User: A small alanine sits among the glutamates and lysines of a helix on the target, an anti-sigma factor antagonist from Methylococcales, possibly one domain of it. I want to understand how an antibody Fv fits this site.

The target sequence is: MKIQIKTINGILFLVLEENRLDCRLAIDFKDKVSELVAEGSRLIILDLSAVDFIDSSGIGCLVTSLKLLGPQGRIVIWGLKAPVESMFKLTRMDRVFKLCSSEEQALQAVLN

The starting Fv is: VH: EVQLQESGTELVKPGASVKISCKASGYTSTKSVSHWVKQRPEQGLEWIGYIIDYSGGTKYNEKFKVKATLTADQSSSTAYMQLNSLTSEDSAVYFCKRLFPPLPGIQYWGQGTTLTVSS VL: DIELTQSPSSLSASLGGKVTITCKASQDIHNFVGWYQHKPGKGPRLLIHYAEILAPGIPSRFRGSGSGRDYSFSISNLEGGDIATYYCLQSFNNRTFGGGTKLEIK

Predicted complex (target, then binder):
């Protein structure tokens, strides 16, 4: 799984450098989030700007990751391409996840 | 302020089992991650494993995968480590480290539990 | 598993001096490194996390740096209270402690 990871002031910046978030990657993604939670990370900014496609497995791993972070955890997503954004709206996951148009907006949202 | 209290000193016979506890007090959240660390007098620190207290998810250092079992009780804010089939190699000080939300730079350590395995 | 090679295993230094301890990882650990102080009879104390960030309440004479596989930790203006064993810990995948560095001050 191609992913860039950095931590700045307790905020975890994840850049998924894959063009699909599907069943192939969902397990790897969840396992990485589990390790980051075990380090104490709870605030995630997820950059999906490289992602062209997401399916039910990909959405499921995002939901599982949010649950693993616990009630004080946050995932803010930015950079959604139109097909992926449509999938979030169709599944009503735009009501579960905060969707932003830029990294700066995502940073403000995760800190709020 | 958060405080961690581990089990007191243990003296046990070879082949027995022991269950070490790590109780947290003085905080407002029950969501935590508990790590366990072994220290022998002439050796450094070894990581044993972690438990995500509220999900039950665990991960172990392969060296300790059979030796140790990690559990947690959210209602009492207590993490446990059971050590099985004790030998003299298990004589050590065992520390718990607990993380409470949301910043990784904030962590708390127990005082250590001294385990002595003697015939 | 990720190995950490910590150097040196022991140090002797003067009050007011400076010491440097290094850790080299067997692979890139993306700054997931902590530095710990351990004194007999007490639990370890986190000094530095994420390679370079001071833990709350830790004075700035403790410093961490590095990236990739190579990380450094220094203590400036050494005090008698700095007599301890120091460890690096990687937390990128599982957790691995370095071998430790015993610091004496003469």
């Amino acid at each position: 799984m191609k992913i860039q990871i950095k931590t700045i002031n307790g905020i975890l910046f994840l850049v998924l450098e894959e063009n699909r978030l599907d069943c192939r990657l969902a397990i790897d993604f969840k396992d990485k989030v589990s390790e980051l939670v075990a380090e104490g990370s709870r605030l995630i900014i997820l950059d999906l700007s490289a992602v062209d496609f997401i399916d039910s497995s990909g959405i499921g791993c995002l939901v599982t990751s949010l649950k693993l972070l616990g009630p004080q955890g946050r995932i803010v997503i930015w950079g959604l391409k139109a097909p992926v954004e449509s999938m979030f709206k169709l599944t009503r996951m735009d009501r579960v996840f905060k969707l932003c148009s830029s990294e700066e907006q995502a940073l403000q949202a995760v800190l709020n | 302020e958060v405080q961690l209290q581990e089990s007191g000193t243990e003296l046990v016979k070879p082949g027995a089992s022991v269950k070490i506890s790590c109780k947290a007090s003085g905080y407002t959240s029950t969501k935590s991650v508990s790590h366990w660390v072994k220290q022998r007098p002439e050796q450094g620190l070894e990581w044993i494993g972690y438990i995500i207290d509220y999900s039950g998810g665990t991960k172990y250092n392969e060296k300790f995968k059979v030796k140790a079992t990690l559990t947690a009780d959210q209602s009492s804010s207590t993490a446990y480590m059971q050590l099985n089939s004790l030998t003299s190699e298990d004589s050590a000080v065992y520390f718990c480290k607990r993380l409470f939300p949301p910043l990784p730079g904030i962590q708390y350590w127990g005082q250590g539990t001294t385990l002595t395995v003697s015939s | 598993d990720i190995e950490l090679t910590q150097s040196p295993s022991s140090l002797s230094a003067s009050l007011g001096g400076k010491v440097t301890i290094t850790c080299k990882a067997s692979q890139d650990i993306h700054n997931f490194v902590g530095w710990y102080q351990h004194k007999p009879g007490k639990g370890p104390r986190l000094l530095i996390h994420y390679a370079e960030i001071l833990a709350p309440g830790i004075p700035s004479r403790f410093r961490g740096s590095g990236s990739g596989r190579d990380y450094s930790f220094s203590i400036s203006n050494l005090e008698g209270g700095d007599i301890a064993t120091y460890y690096c810990l990687q937390s990128f995948n599982n957790r691995t402690f370095g071998g430790g560095t015993k610091l004496e001050i003469k």

Model: The complexes are computer models, and every binding outcome is a prediction drawn from them, not a measurement. Numbering runs sequentially along each chain, with HC for the antibody's heavy chain and LC for its light chain.

That alanine is target Ala38, and HC Val33, His35 and Tyr50 gather around it. On the same helix, target Glu35 forms salt bridges with HC Lys59 and LC Arg95, which also pairs with target Glu39. To one side, HC Ile52 and Tyr54 meet target Leu68. To the other, LC Phe32 and Tyr50 reach the strand around target Ile5 and Thr7. Each variant is compared with the baseline, the best design so far.

User: What does HC Pro101Gln do?

Model: It is predicted to be damaging. This CDR-H3 proline only grazes target Gln72, and the glutamine variant has no reliable pose. So light a contact explains little, but proline restricts the backbone and may help shape the loop.

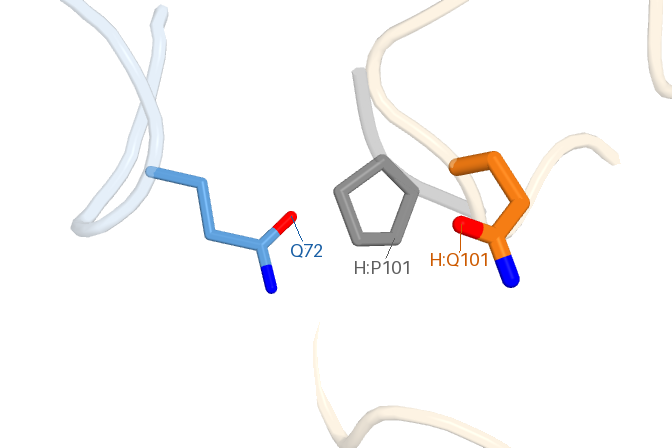
HC Pro101Gln is shown near target Gln72, with the old side chain in gray, the new one in orange and target residues in blue. Only one of the repeated predictions is pictured each time, with dashes for its possible hydrogen bonds; the text follows the consensus of the predictions, so the two can differ.

User: How about HC Tyr54Arg?

Model: Predicted affinity falls. In CDR-H2, the tyrosine rests against target Leu68 and hydrogen-bonds to its backbone. With arginine, the model cannot place the antibody with confidence. A flexible, charged chain is probably a poor substitute for a ring on this leucine, especially with target Arg42 and Lys67 nearby.

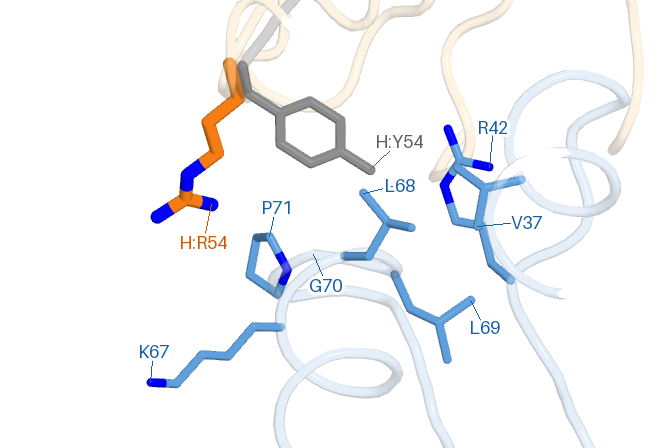
HC Tyr54Arg is overlaid on the earlier pose, near target Arg42, Lys67 and Leu68.

User: And HC Leu99Tyr?

Model: That variant ranks worse. The CDR-H3 leucine lies against target Glu39, while the tyrosine version yields no dependable complex. The larger, stiffer ring may crowd the helix.

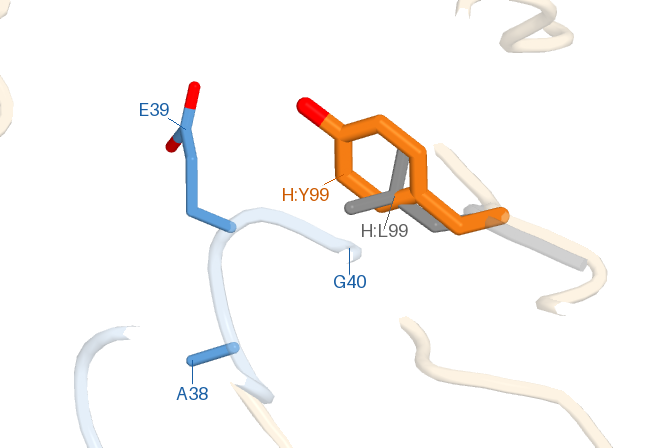
HC Leu99Tyr is overlaid on the earlier pose beside target Ala38, Glu39 and Gly40.

User: What happens with HC Pro102Tyr?

Model: It is expected to hurt. This CDR-H3 proline touches target Arg42. Tyrosine can stack with arginine in principle, but here the binding arrangement becomes uncertain, perhaps because the loop loses a backbone restraint.

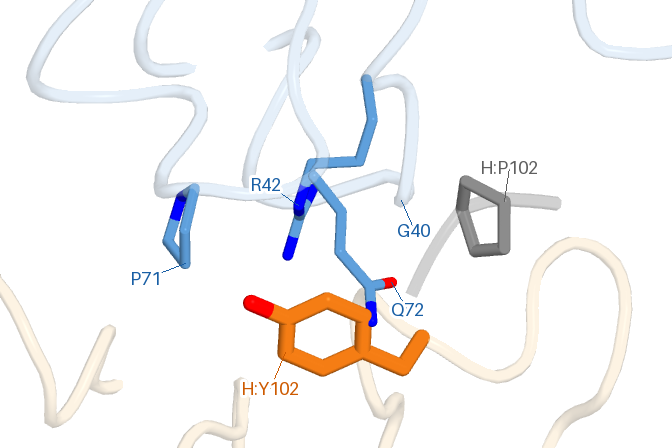
HC Pro102Tyr is overlaid on the earlier pose near target Arg42, Pro71 and Gln72.

User: What about LC His30Gln?

Model: Predicted affinity rises sharply. The CDR-L1 histidine makes no consistent contact, whereas glutamine hydrogen-bonds to the backbone of target Ile3 and Ile5. Its amide can both donate and accept hydrogen bonds, which likely suits the exposed edge of a strand. Elsewhere, HC Tyr50 gains a hydrogen bond to target Ser34, and HC Leu99 slips off target Glu39. This variant becomes the baseline.

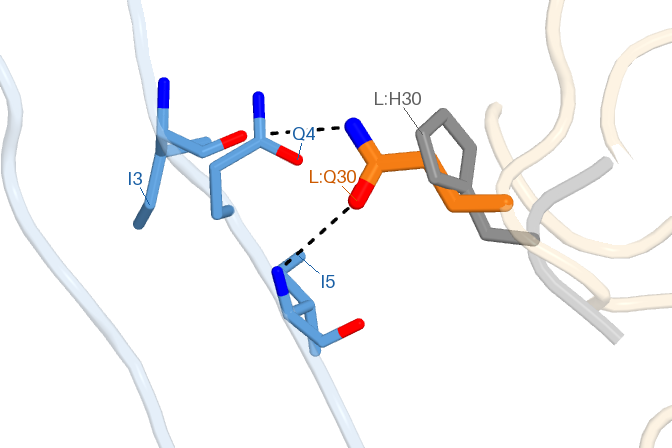
LC His30Gln is shown beside target Ile3, Gln4 and Ile5.

User: How does HC Pro102Ser fare?

Model: It is much less likely to bind, by the model. In this baseline the proline has no lasting contact with the target, yet serine leaves the pose unresolved. Since both a large and a small replacement do poorly, proline's effect on loop shape is a likelier explanation than size.

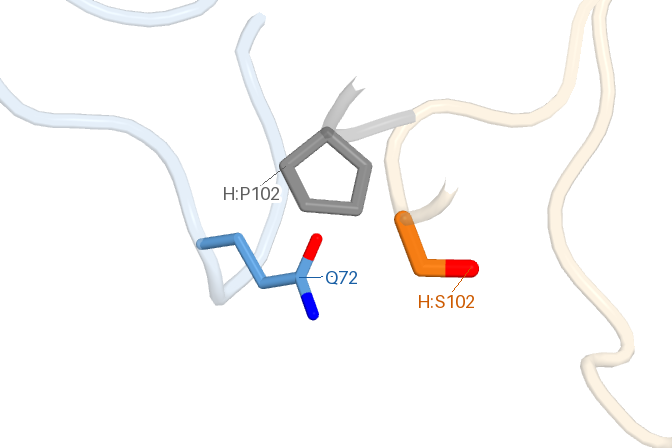
HC Pro102Ser is overlaid on the earlier pose near target Gln72.

User: And LC Asn93Lys?

Model: It ranks far worse. The CDR-L3 asparagine just brushes target Glu35, and although lysine offers a complementary charge, no trustworthy pose emerges. The contacts don't account for so large a drop.

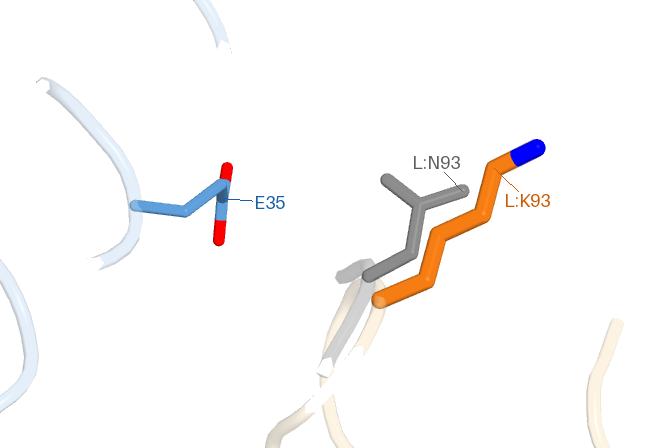
LC Asn93Lys is shown next to target Glu35.

User: What comes of LC Arg95Lys?

Model: It is predicted to be highly damaging. This CDR-L3 arginine forms salt bridges with target Glu35 and Glu39, lies against Glu39 and hydrogen-bonds to the Glu35 backbone. The lysine variant cannot be positioned reliably. Charge alone seems insufficient: arginine's broad guanidinium group can engage several partners at once, which lysine's single amine does less readily.

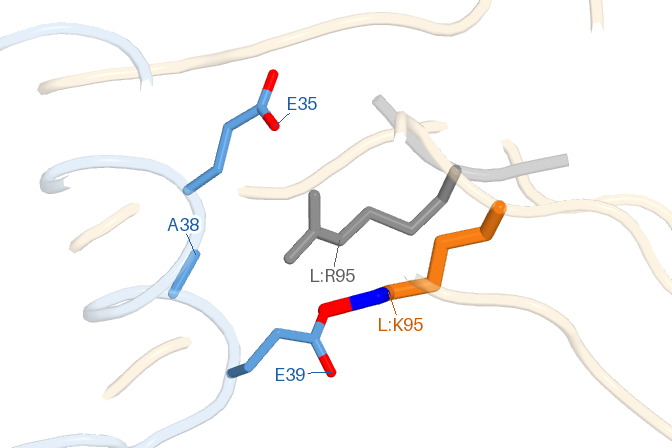
LC Arg95Lys is shown with target Glu35, Ala38 and Glu39.

User: What does HC Ser55Ala do?

Model: It is expected to help. Serine and alanine both merely skim target Leu68, but the neighboring HC Tyr54 gains contact with target Leu69 and Gly70 and a hydrogen bond to the Leu69 backbone. Removing the hydroxyl may let CDR-H2 settle more closely on this largely nonpolar patch. The alanine joins the baseline.

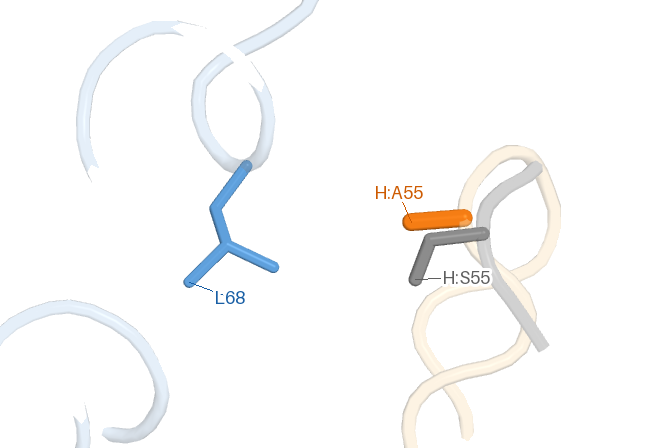
HC Ser55Ala is shown beside target Leu68.

User: How about LC Phe92Lys?

Model: Predicted affinity falls steeply. This CDR-L3 phenylalanine hydrogen-bonds through its backbone to target Lys32, and the lysine variant has no well-defined pose. Lysine has the same backbone atoms, so the ring may be supporting the loop, or the new charge may be repelled by target Lys32.

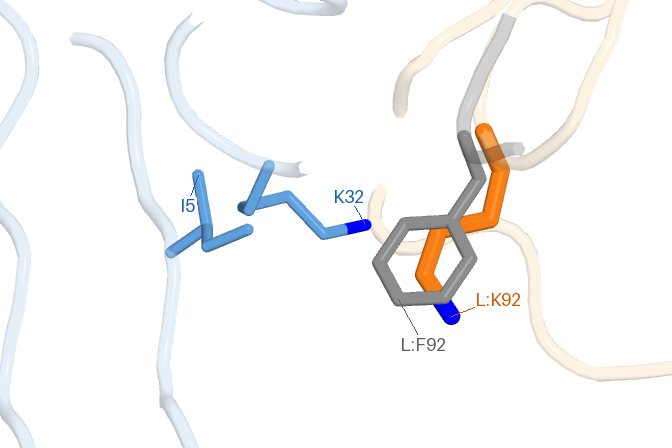
LC Phe92Lys is shown near target Ile5 and Lys32.

User: And HC His35Lys?

Model: That ranks much worse. The CDR-H1 histidine sits against target Ala38 and hydrogen-bonds to its backbone. With lysine, the model finds no convincing complex. A compact polar ring probably fits this close approach better than a long, charged chain.

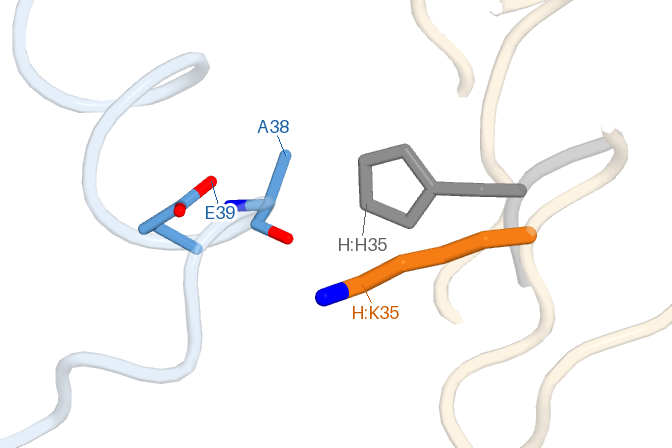
HC His35Lys is overlaid on the earlier pose by target Ala38 and Glu39.

User: What happens with HC Gly57Tyr?

Model: It is predicted to be advantageous. The CDR-H2 glycine has no stable contact, while tyrosine lies against target Ser34 and Leu68 and hydrogen-bonds to target Asp31. The ring appears to fill unused space between two helices. HC Tyr50 also gains hydrogen bonds to the backbone of target Ser34 and Glu35, and HC Ile52 now meets Ser34.

Some contacts go: the hydrogen bonds from HC Tyr54 to target Arg42 and from LC Ser91 to target Glu39, and HC Pro104's contact with target Gly10. The new tyrosine is carried forward.

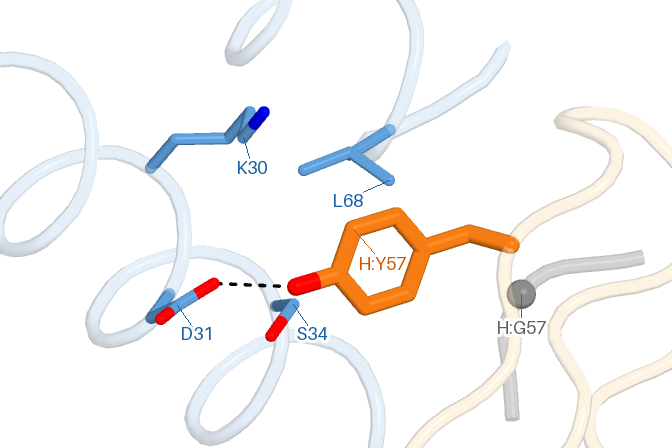
HC Gly57Tyr is shown among target Lys30, Asp31, Ser34 and Leu68.

User: What about LC Phe32Tyr?

Model: It is less likely to bind, by the model. Both rings cover target Ile5 and Leu36 from CDR-L1, and tyrosine adds a hydrogen bond to target Thr7. HC Tyr57 gains one to target Ser34, while the LC Asn94 backbone loses one to target Glu35. The contacts don't clearly explain the decline, though burying a hydroxyl beside a hydrophobic patch may cost more than its bond repays.

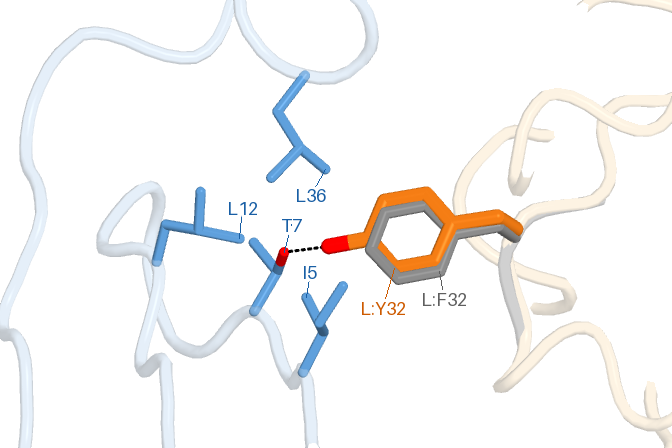
LC Phe32Tyr is shown with target Ile5, Thr7, Leu12 and Leu36.

User: How does HC His35Val fare?

Model: Predicted affinity drops. Valine hardly reaches target Ala38 and cannot make histidine's hydrogen bond to its backbone. HC Pro101 and Pro102 gain contact with target Pro71, and HC Leu103 with target Val37. However, HC Tyr54 leaves target Leu69, and hydrogen bonds are lost from HC Tyr50 to the target Ser34 backbone and from LC Gln30 to the target Ile3 backbone. Taken with the lysine result, this suggests that the position needs both histidine's shape and its hydrogen bonding.

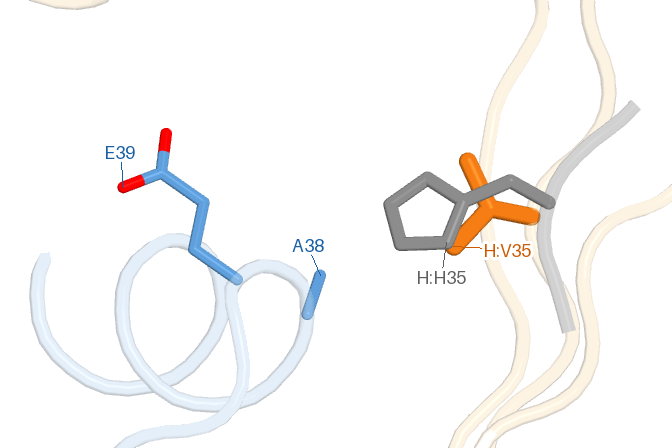
HC His35Val is shown beside target Ala38 and Glu39.

User: And HC Ile52Lys?

Model: It is expected to hurt badly. The CDR-H2 isoleucine now nestles against target Ser34 and Val37, and with lysine the placement of the antibody is in doubt. The replacement probably trades a snug hydrophobic contact for a charge with no close partner.

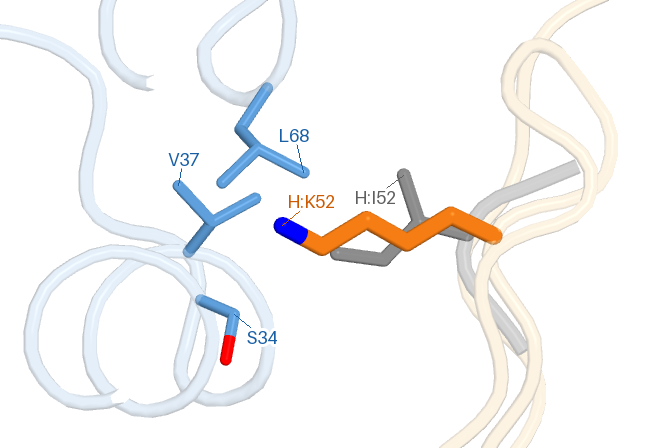
HC Ile52Lys is overlaid on the earlier pose near target Ser34, Val37 and Leu68.

User: What does HC Tyr54Trp do?

Model: It ranks better. Tryptophan keeps tyrosine's contacts with target Leu68, Leu69 and Gly70 and the hydrogen bond to the Leu68 backbone, and it also reaches target Val37. HC Tyr57 loses its hydrogen bond to target Asp31. Given the arginine result, this patch seems to prefer a broad aromatic surface that can still donate a hydrogen bond. Tryptophan enters the baseline.

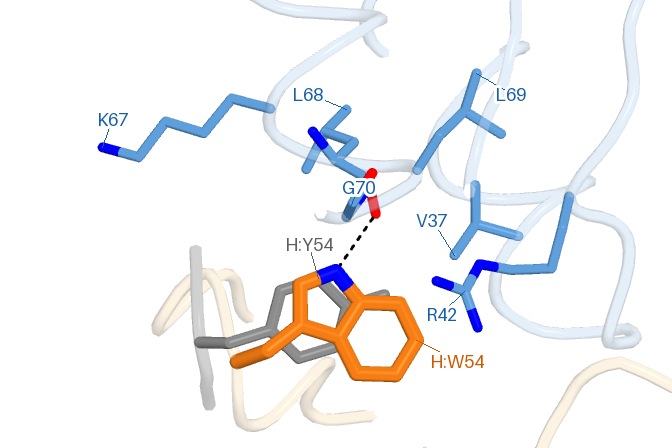
HC Tyr54Trp is shown with target Val37, Leu68, Leu69 and Gly70.

User: Which design is best overall?

Model: The one combining LC His30Gln with HC Ser55Ala, Gly57Tyr and Tyr54Trp. It ranks far better than the start, and its interface is modeled with confidence.

Its sequence is: VH: EVQLQESGTELVKPGASVKISCKASGYTSTKSVSHWVKQRPEQGLEWIGYIIDWAGYTKYNEKFKVKATLTADQSSSTAYMQLNSLTSEDSAVYFCKRLFPPLPGIQYWGQGTTLTVSS VL: DIELTQSPSSLSASLGGKVTITCKASQDIQNFVGWYQHKPGKGPRLLIHYAEILAPGIPSRFRGSGSGRDYSFSISNLEGGDIATYYCLQSFNNRTFGGGTKLEIK

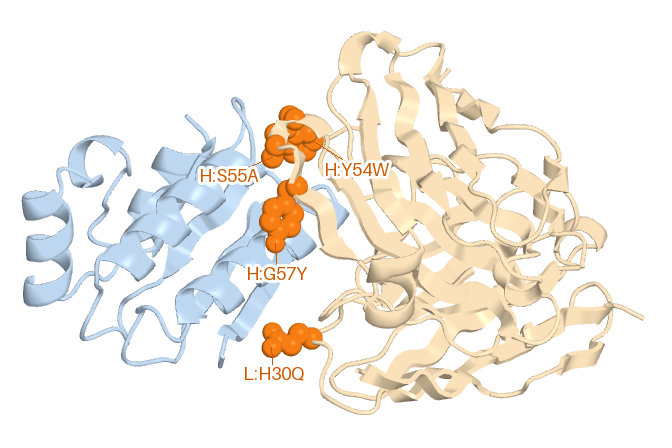
The whole final complex is shown with the target in pale blue, the binder in pale orange and the side chains that differ from the start as orange spheres.

User: So what does this target want from a binder?

Model: Along the central helix, the predictions favor arginine at LC 95 for target Glu35 and Glu39, and histidine at HC 35 for target Ala38. In the best design, HC Tyr50 and Lys59 support them by engaging target Ser34, Glu35 and Asp31.

For the surface formed by target Ser34, Val37 and Leu68, they favor hydrophobic and aromatic side chains in CDR-H2: isoleucine at HC 52, tryptophan at 54, alanine at 55 and tyrosine at 57. On the strand side, they favor glutamine at LC 30 to bond with the target backbone, and phenylalanine at LC 32 over target Ile5 and Leu36.

They disfavor positive charge at HC 52 and 54, and lysine at HC 35 or LC 92, 93 and 95, despite the acidic helix. They also argue against a hydroxyl on the LC 32 ring, tyrosine at HC 99, and replacing the prolines at HC 101 and 102, which may shape their loop even when they make little contact with the target.